Student: The target is an archaeal SWIM-type domain-containing protein.

Target sequence: MGLERMSQKAFKLVKQGRVVKMDNDRYEVVGDHGIYTVARNNAGKLHCTCQGFQTRGRCSHVVAVMIYEAERRRRRKKDVEEKWWNMGEF

Starting minibinder: QNNAIDIFIDFILNVVQELLNQEDDDLVDVIEQLFKLLKELSGDGKLDSKSLTKKLEKIEKKSKKLSKKSKKIIKAFFKDFQDLIKAAQ

Structure prediction before any mutation:
Amino acid sequence: MGLERMSQKAFKLVKQGRVVKMDNDRYEVVGDHGIYTVARNNAGKLHCTCQGFQTRGRCSHVVAVMIYEAERRRRRKKDVEEKWWNMGEF
Amino acid sequence: QNNAIDIFIDFILNVVQELLNQEDDDLVDVIEQLFKLLKELSGDGKLDSKSLTKKLEKIEKKSKKLSKKSKKIIKAFFKDFQDLIKAAQ
């Protein structure tokens, strides 16, 4: 795996429909090399089961869940299915 | 220099998480600007303190519509991020 930038990788995951919401606090993210669990703890912080998160405290999977949740709020605010990655400013 | 970029990324991700925990319908525009800032920091890895400062000002301006709690989160982030910019120079 190359040293691809975390945010660009995360937008790709969301665009490809690889973020699955399981309940209010738990998600599964289908990566290139496995399925990872992203879960919100009692402090409201998202954590991931992947090696990158365990090592660095951040990963593209957590960022993908954040993008997914932000996009859900965009849909609620606008009656359109326009996506951030299609707006040309990313 | 790359270490500073990683710290900036962590700050941005933390504030996005805090904002997403809020019940504020106006957050989307601010979060979008934070992701744009994240994308720029994730690119070539160049830091320009003037450009970062201008982007922070734009984010703060867009935060005027937010709840008092959300505005407090943004204000704390802005202060910490500016302090980090100074330390990275």

Tutor: Nothing here is measured; the structures and all effects on binding are a model's predictions.

Student: The first trial is Leu20Met/Leu27Tyr. Leu20, in the binder's first helix, rests on target Met66 and Ala70, with its backbone hydrogen-bonded to Arg73. Leu27, in the second helix, grazes that arginine. What happens?

Tutor: A predicted loss, so the starting design stays. Met20 keeps the backbone bond but moves onto target Glu69, and Tyr27 finds no steady partner. Leucine may fit the nonpolar patch better, though either mutation could be responsible.

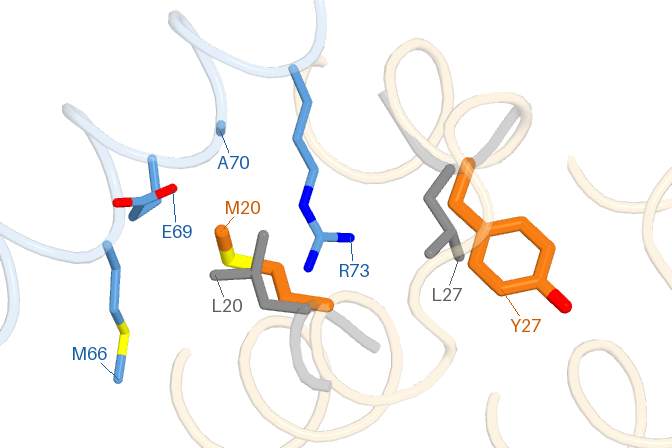
Leu20Met/Leu27Tyr, with old side chains gray, new ones orange, and target Met66, Glu69, Ala70 and Arg73 blue. Throughout, dashed lines are the polar contacts of just the one model drawn; the text goes by what most predictions agree on, which may be fewer bonds.

Student: Binder Asp6 forms a salt bridge with target Arg58. What about Asp6Asn?

Tutor: The prediction is essentially unchanged, and the mutation is not kept. Asn6 hydrogen-bonds to the same arginine, which may compensate for the missing charge.

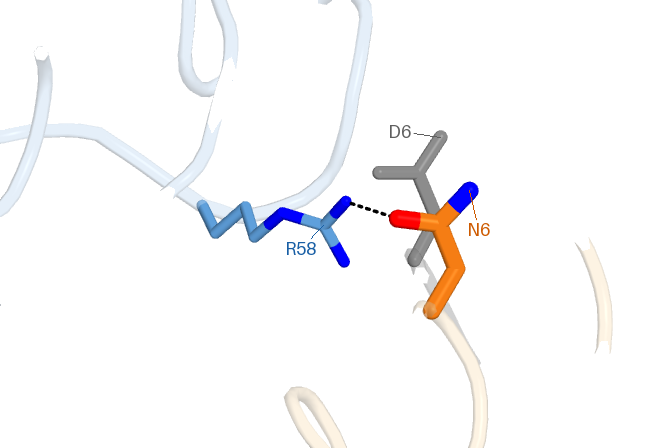
Asp6Asn beside target Arg58.

Student: And Leu13Asn, where the first helix lies against target Arg58 and Met66?

Tutor: That brings a large predicted loss. The binder can no longer be placed reliably. A polar amide is probably a poor substitute for leucine against methionine and arginine's carbon chain.

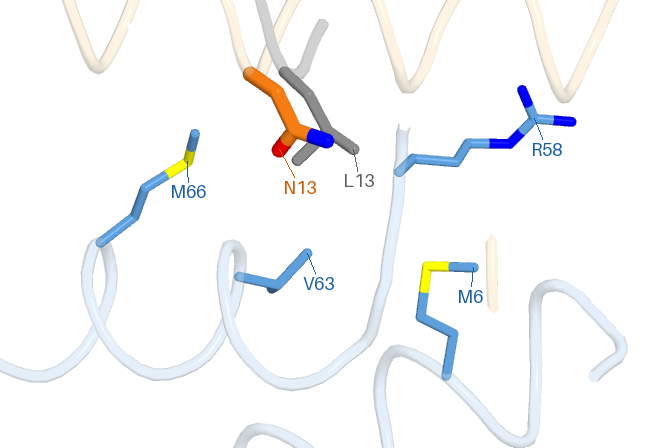
Leu13Asn among target Met6, Arg58, Val63 and Met66.

Student: Next is Gln22Trp/Leu41Glu. Binder Gln22 hydrogen-bonds through its backbone to target Arg73, while Leu41 has no stable contact.

Tutor: The pair gives a predicted loss. Trp22 keeps the backbone bond and Glu41 gains no partner, so the contacts do not explain it.

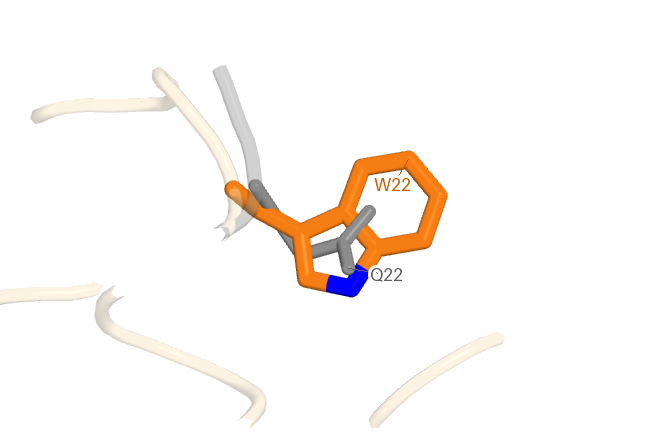
Gln22Trp on the binder.

Student: Ser42, in the second helix, has no steady contact with the target. How does Ser42Tyr fare?

Tutor: It comes out as a predicted loss, although Tyr42 lies against target Leu3, Glu4 and Ser7 and hydrogen-bonds to the Leu3 backbone. The cause is unclear, but added contacts need not improve a design.

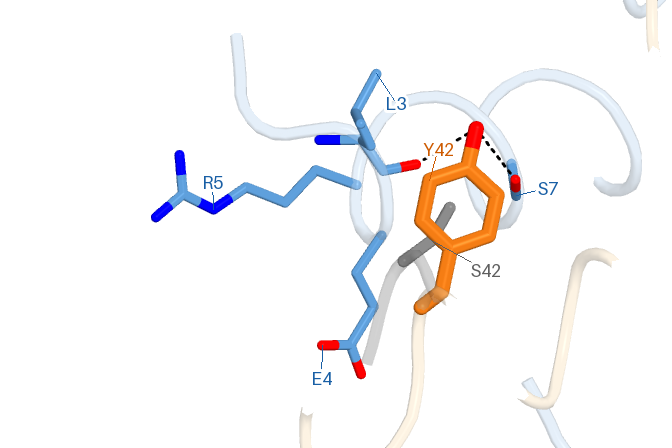
Ser42Tyr with target Leu3, Glu4, Arg5 and Ser7.

Student: Glu32Ile replaces a second-helix residue that pairs with target Arg74 and touches Trp84. Does it matter?

Tutor: Hardly, by the prediction, and Glu32 stays. Ile32 loses the salt bridge but still touches the tryptophan, suggesting that this charge pair is dispensable.

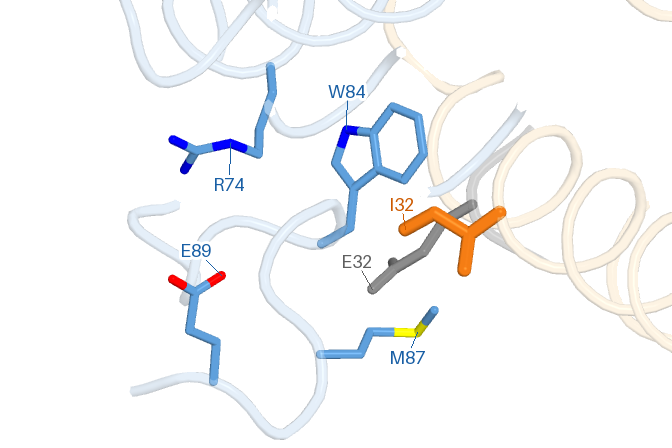
Glu32Ile near target Arg74 and Trp84.

Student: What of Gln17Tyr? Gln17, in the first helix, sits against target Leu46 and Met66 and hydrogen-bonds to the Leu46 backbone.

Tutor: The predicted loss is large, with no dependable placement of the binder. The rigid ring may be too bulky so close to the target's backbone.

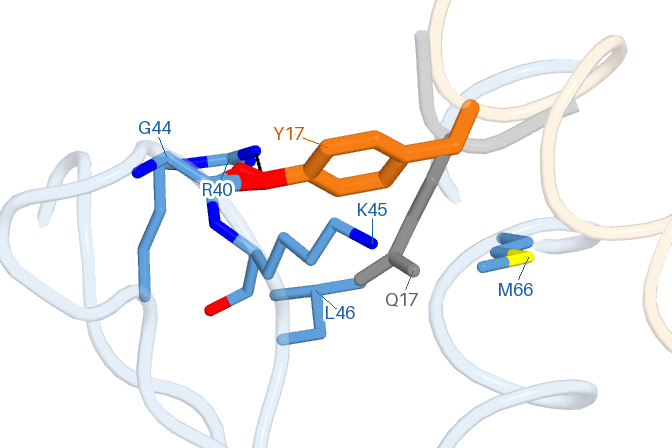
Gln17Tyr with target Gly44, Lys45, Leu46 and Met66.

Student: Gln17Glu/Glu32Phe changes that same glutamine, along with the glutamate that meets target Arg74 and Trp84. The result?

Tutor: A predicted gain, making this the best design so far. Glu17 keeps the backbone bond and touches target Lys45 and Met66, while Phe32 lies along target Arg74. The binder shifts, and its Asp6 leaves target Arg58 for the backbone of Leu3 and Glu4. An acid near lysine and a ring against arginine are both plausible benefits, but this trial cannot separate them.

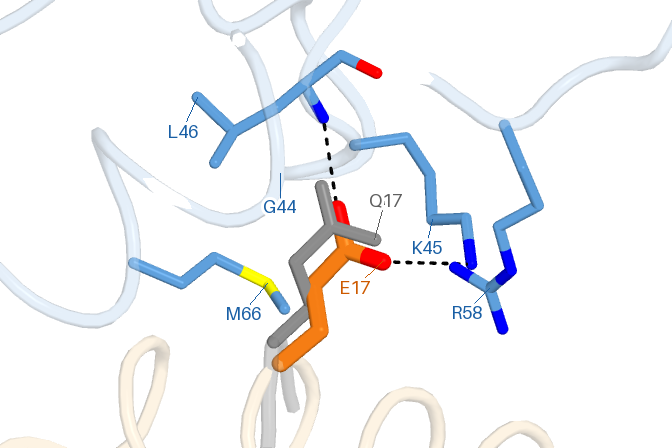
Gln17Glu with target Lys45, Leu46, Arg58 and Met66.

Student: On that design comes Leu20Lys/Asp44Leu. Binder Leu20 now contacts target Met66 and Arg73, and Asp44 just brushes target Glu4.

Tutor: A large predicted loss follows, and no convincing complex emerges. Lysine would put a positive charge against methionine and beside arginine, a likely problem, though Asp44Leu may contribute.

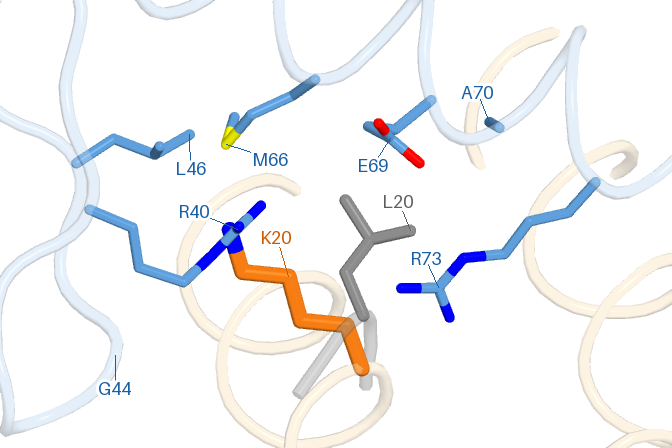
Leu20Lys laid onto the earlier design's pose, near target Met66, Glu69, Ala70 and Arg73.

Student: Binder Asn14 hydrogen-bonds to target Arg58. What does Asn14Trp do?

Tutor: It produces a predicted loss. Trp14 only skims target Lys45, and binder Asp6 loses its bonds to the target's backbone. A small polar group seems better suited to engaging the arginine.

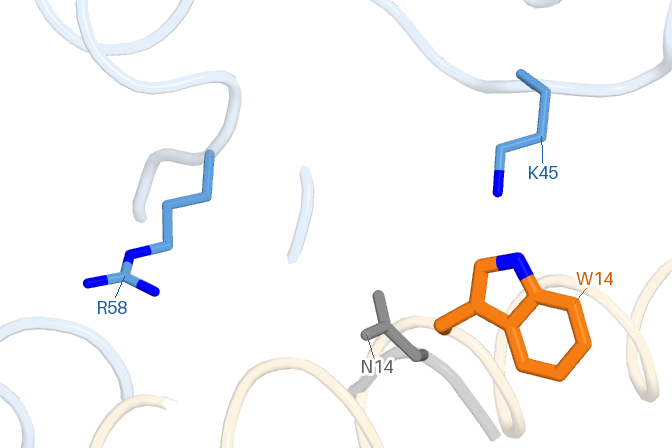
Asn14Trp near target Lys45 and Arg58.

Student: How about Leu13Ile/Leu19Tyr? Binder Leu13 nestles against target Arg58, Val63 and Met66, while Leu19 scarcely reaches target Arg73.

Tutor: This is a large predicted loss. Ile13 keeps Val63 and Met66 but loses Arg58, as does the backbone of binder Asp10, and Tyr19 stays marginal. Isoleucine's earlier branching may spoil the fit, but the tyrosine cannot be ruled out.

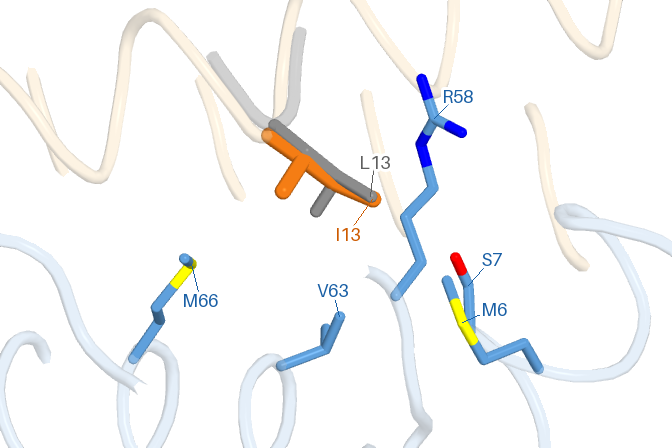
Leu13Ile with target Arg58, Val63 and Met66.

Student: Then Asp10Leu/Leu38Ser. Binder Asp10 touches target Leu3 and holds Arg58 by a salt bridge and a backbone hydrogen bond. Binder Leu38 leans on target Phe11.

Tutor: Together they give a predicted loss. Leu10 only grazes its old partners, Ser38 has no lasting contact, and binder Leu13 and Asn14 both lose Arg58. Removing either the charge pair or the nonpolar contact could account for it.

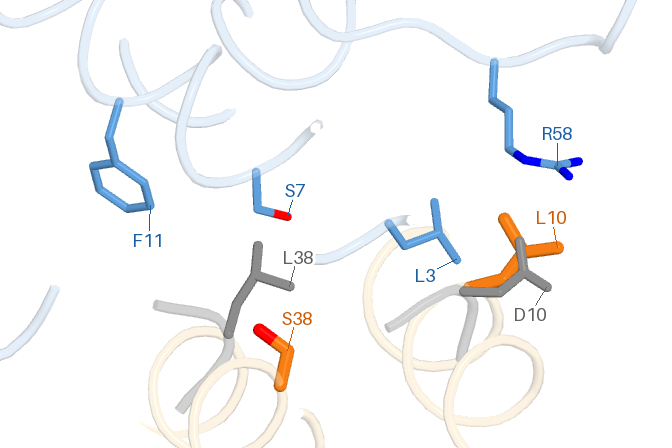
Asp10Leu/Leu38Ser with target Leu3, Ser7, Phe11 and Arg58.

Student: And Leu41Tyr, where the leucine now lightly brushes target Glu4?

Tutor: Another predicted loss. Tyr41 makes no consistent contact, so the interface offers little explanation.

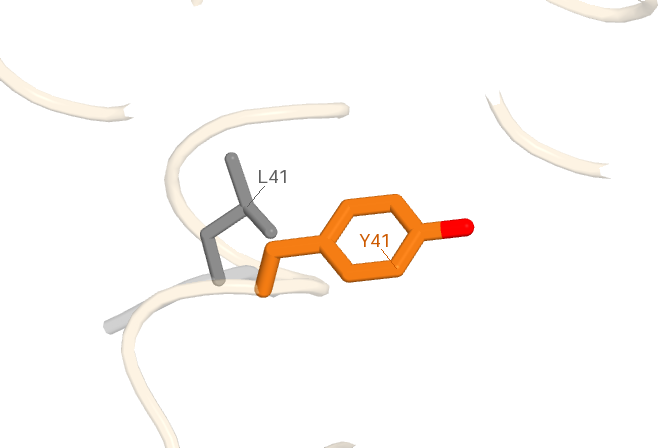
Leu41Tyr on the binder.

Student: Phe35, in the second helix, presses on target Met66, Ile67 and Ala70. What happens with Phe35Leu?

Tutor: It yields a predicted gain and joins the best design so far. Leu35 touches only Ile67, while binder Val16 now reaches target Met66. The smaller side chain may let the neighboring helix settle against the target.

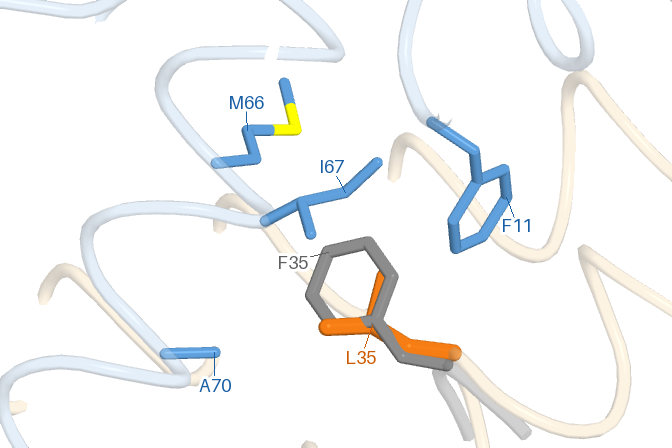
Phe35Leu among target Phe11, Met66, Ile67 and Ala70.

Student: Next is Asn21Gln/Asp29Tyr. Binder Asn21 touches target Gly44 and hydrogen-bonds to its backbone, and Asp29 forms a salt bridge with target Lys77.

Tutor: The model predicts a large loss. Gln21 keeps those contacts, Tyr29 moves to target Trp84, and the binder shifts, losing contacts at its Asp6, Ile9 and Asp10. Either the longer amide or the swap of acid for ring might pull it out of position.

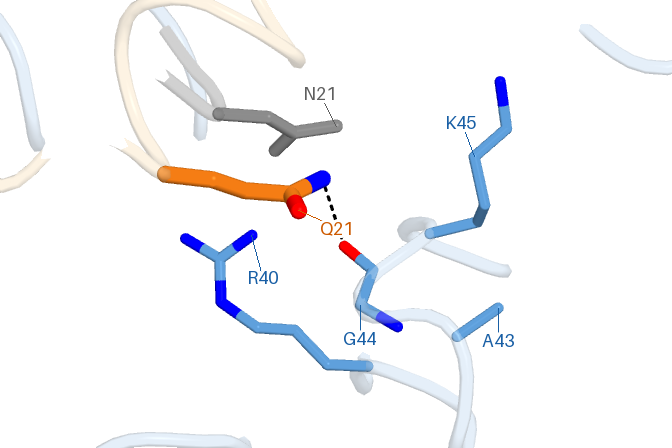
Asn21Gln near target Arg40, Ala43, Gly44 and Lys45.

Student: What about Glu23Asp/Gly43Phe? Glu23, in a binder loop, grazes target Arg73, and Gly43 grazes target Gln8.

Tutor: Predicted binding holds about level, so neither is kept. Asp23 gains a salt bridge to the arginine, and Phe43 lies on target Gln8 and Phe11. Why these contacts bring no benefit is unclear.

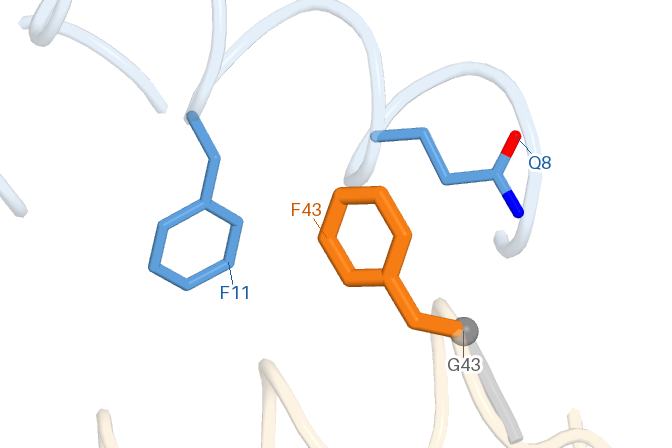
Gly43Phe beside target Gln8 and Phe11.

Student: Glu17Gln restores the original residue. The glutamate touches target Lys45 and Met66 and bonds to the Leu46 backbone. How does it go?

Tutor: It causes a large predicted loss. Gln17 bonds to the backbone of target Gly44 instead, and binder Asp6 returns from target Leu3 to Arg58. This single change shows that Glu17 matters in this design, perhaps because its charge suits the nearby lysine and helps set the binder's position.

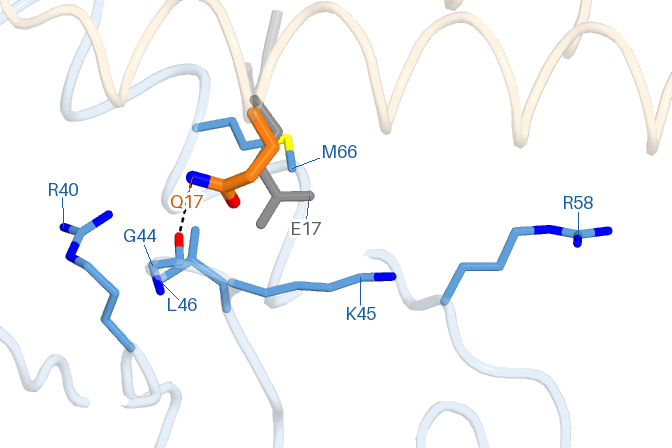
Glu17Gln with target Gly44, Lys45, Leu46 and Met66.

Student: And Leu13Phe/Val28Ala? Binder Leu13 meets target Arg58, Val63 and Met66, and Val28 meets target Arg73 and Arg74.

Tutor: Here the predicted loss is large. Both new residues keep the same partners, but binder Asp6 and Asp10 lose hydrogen bonds. The ring may crowd its site, or alanine may fill too little space.

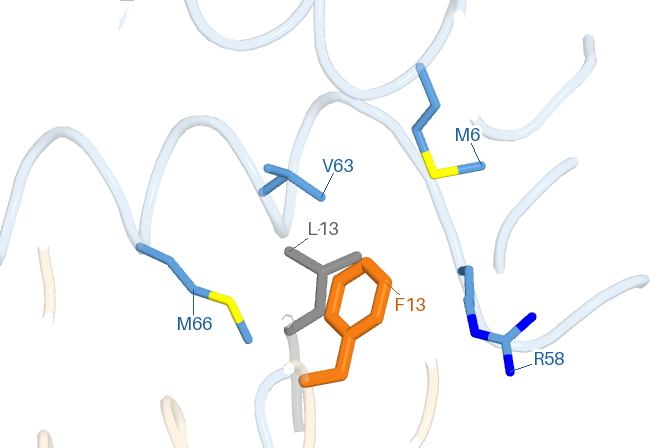
Leu13Phe among target Met6, Arg58, Val63 and Met66.

Student: Which design is best overall?

Tutor: The one carrying Gln17Glu/Glu32Phe/Phe35Leu, a large predicted gain over the start, with a confidently modelled interface.

Final sequence: QNNAIDIFIDFILNVVEELLNQEDDDLVDVIFQLLKLLKELSGDGKLDSKSLTKKLEKIEKKSKKLSKKSKKIIKAFFKDFQDLIKAAQ

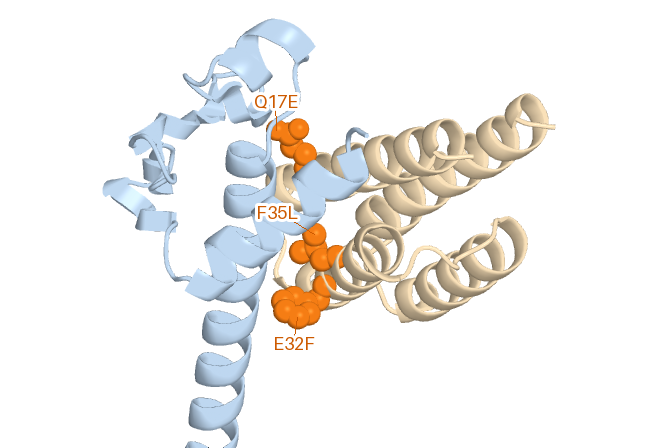
The final complex, with the target pale blue, the binder pale orange and the changed side chains as orange spheres.

Student: So what does this target want from a binder?

Tutor: On the first helix, the predictions favor leucines at 13 and 20, which join Val16 around target Met66, and glutamate at 17 beside target Lys45 and Leu46. Small polar residues flank them: Asp10 and Asn14 engage target Arg58, while Asp6 and Asn21 bond to the target's backbone.

On the second helix, they favor leucine over phenylalanine at 35, against target Ile67. The best design also places Val28 and Phe32 on target Arg74, Asp29 by target Lys77 and Leu38 on target Phe11, though no trial isolates their contributions.

The predictions disfavor asparagine at 13, glutamine or tyrosine at 17, and large aromatics at 14, 41 and 42. Paired mutations also argue, less directly, against reshaping Leu13 or replacing Leu20. Throughout, a side chain's fit and charge appear to count for more than how many target residues it touches.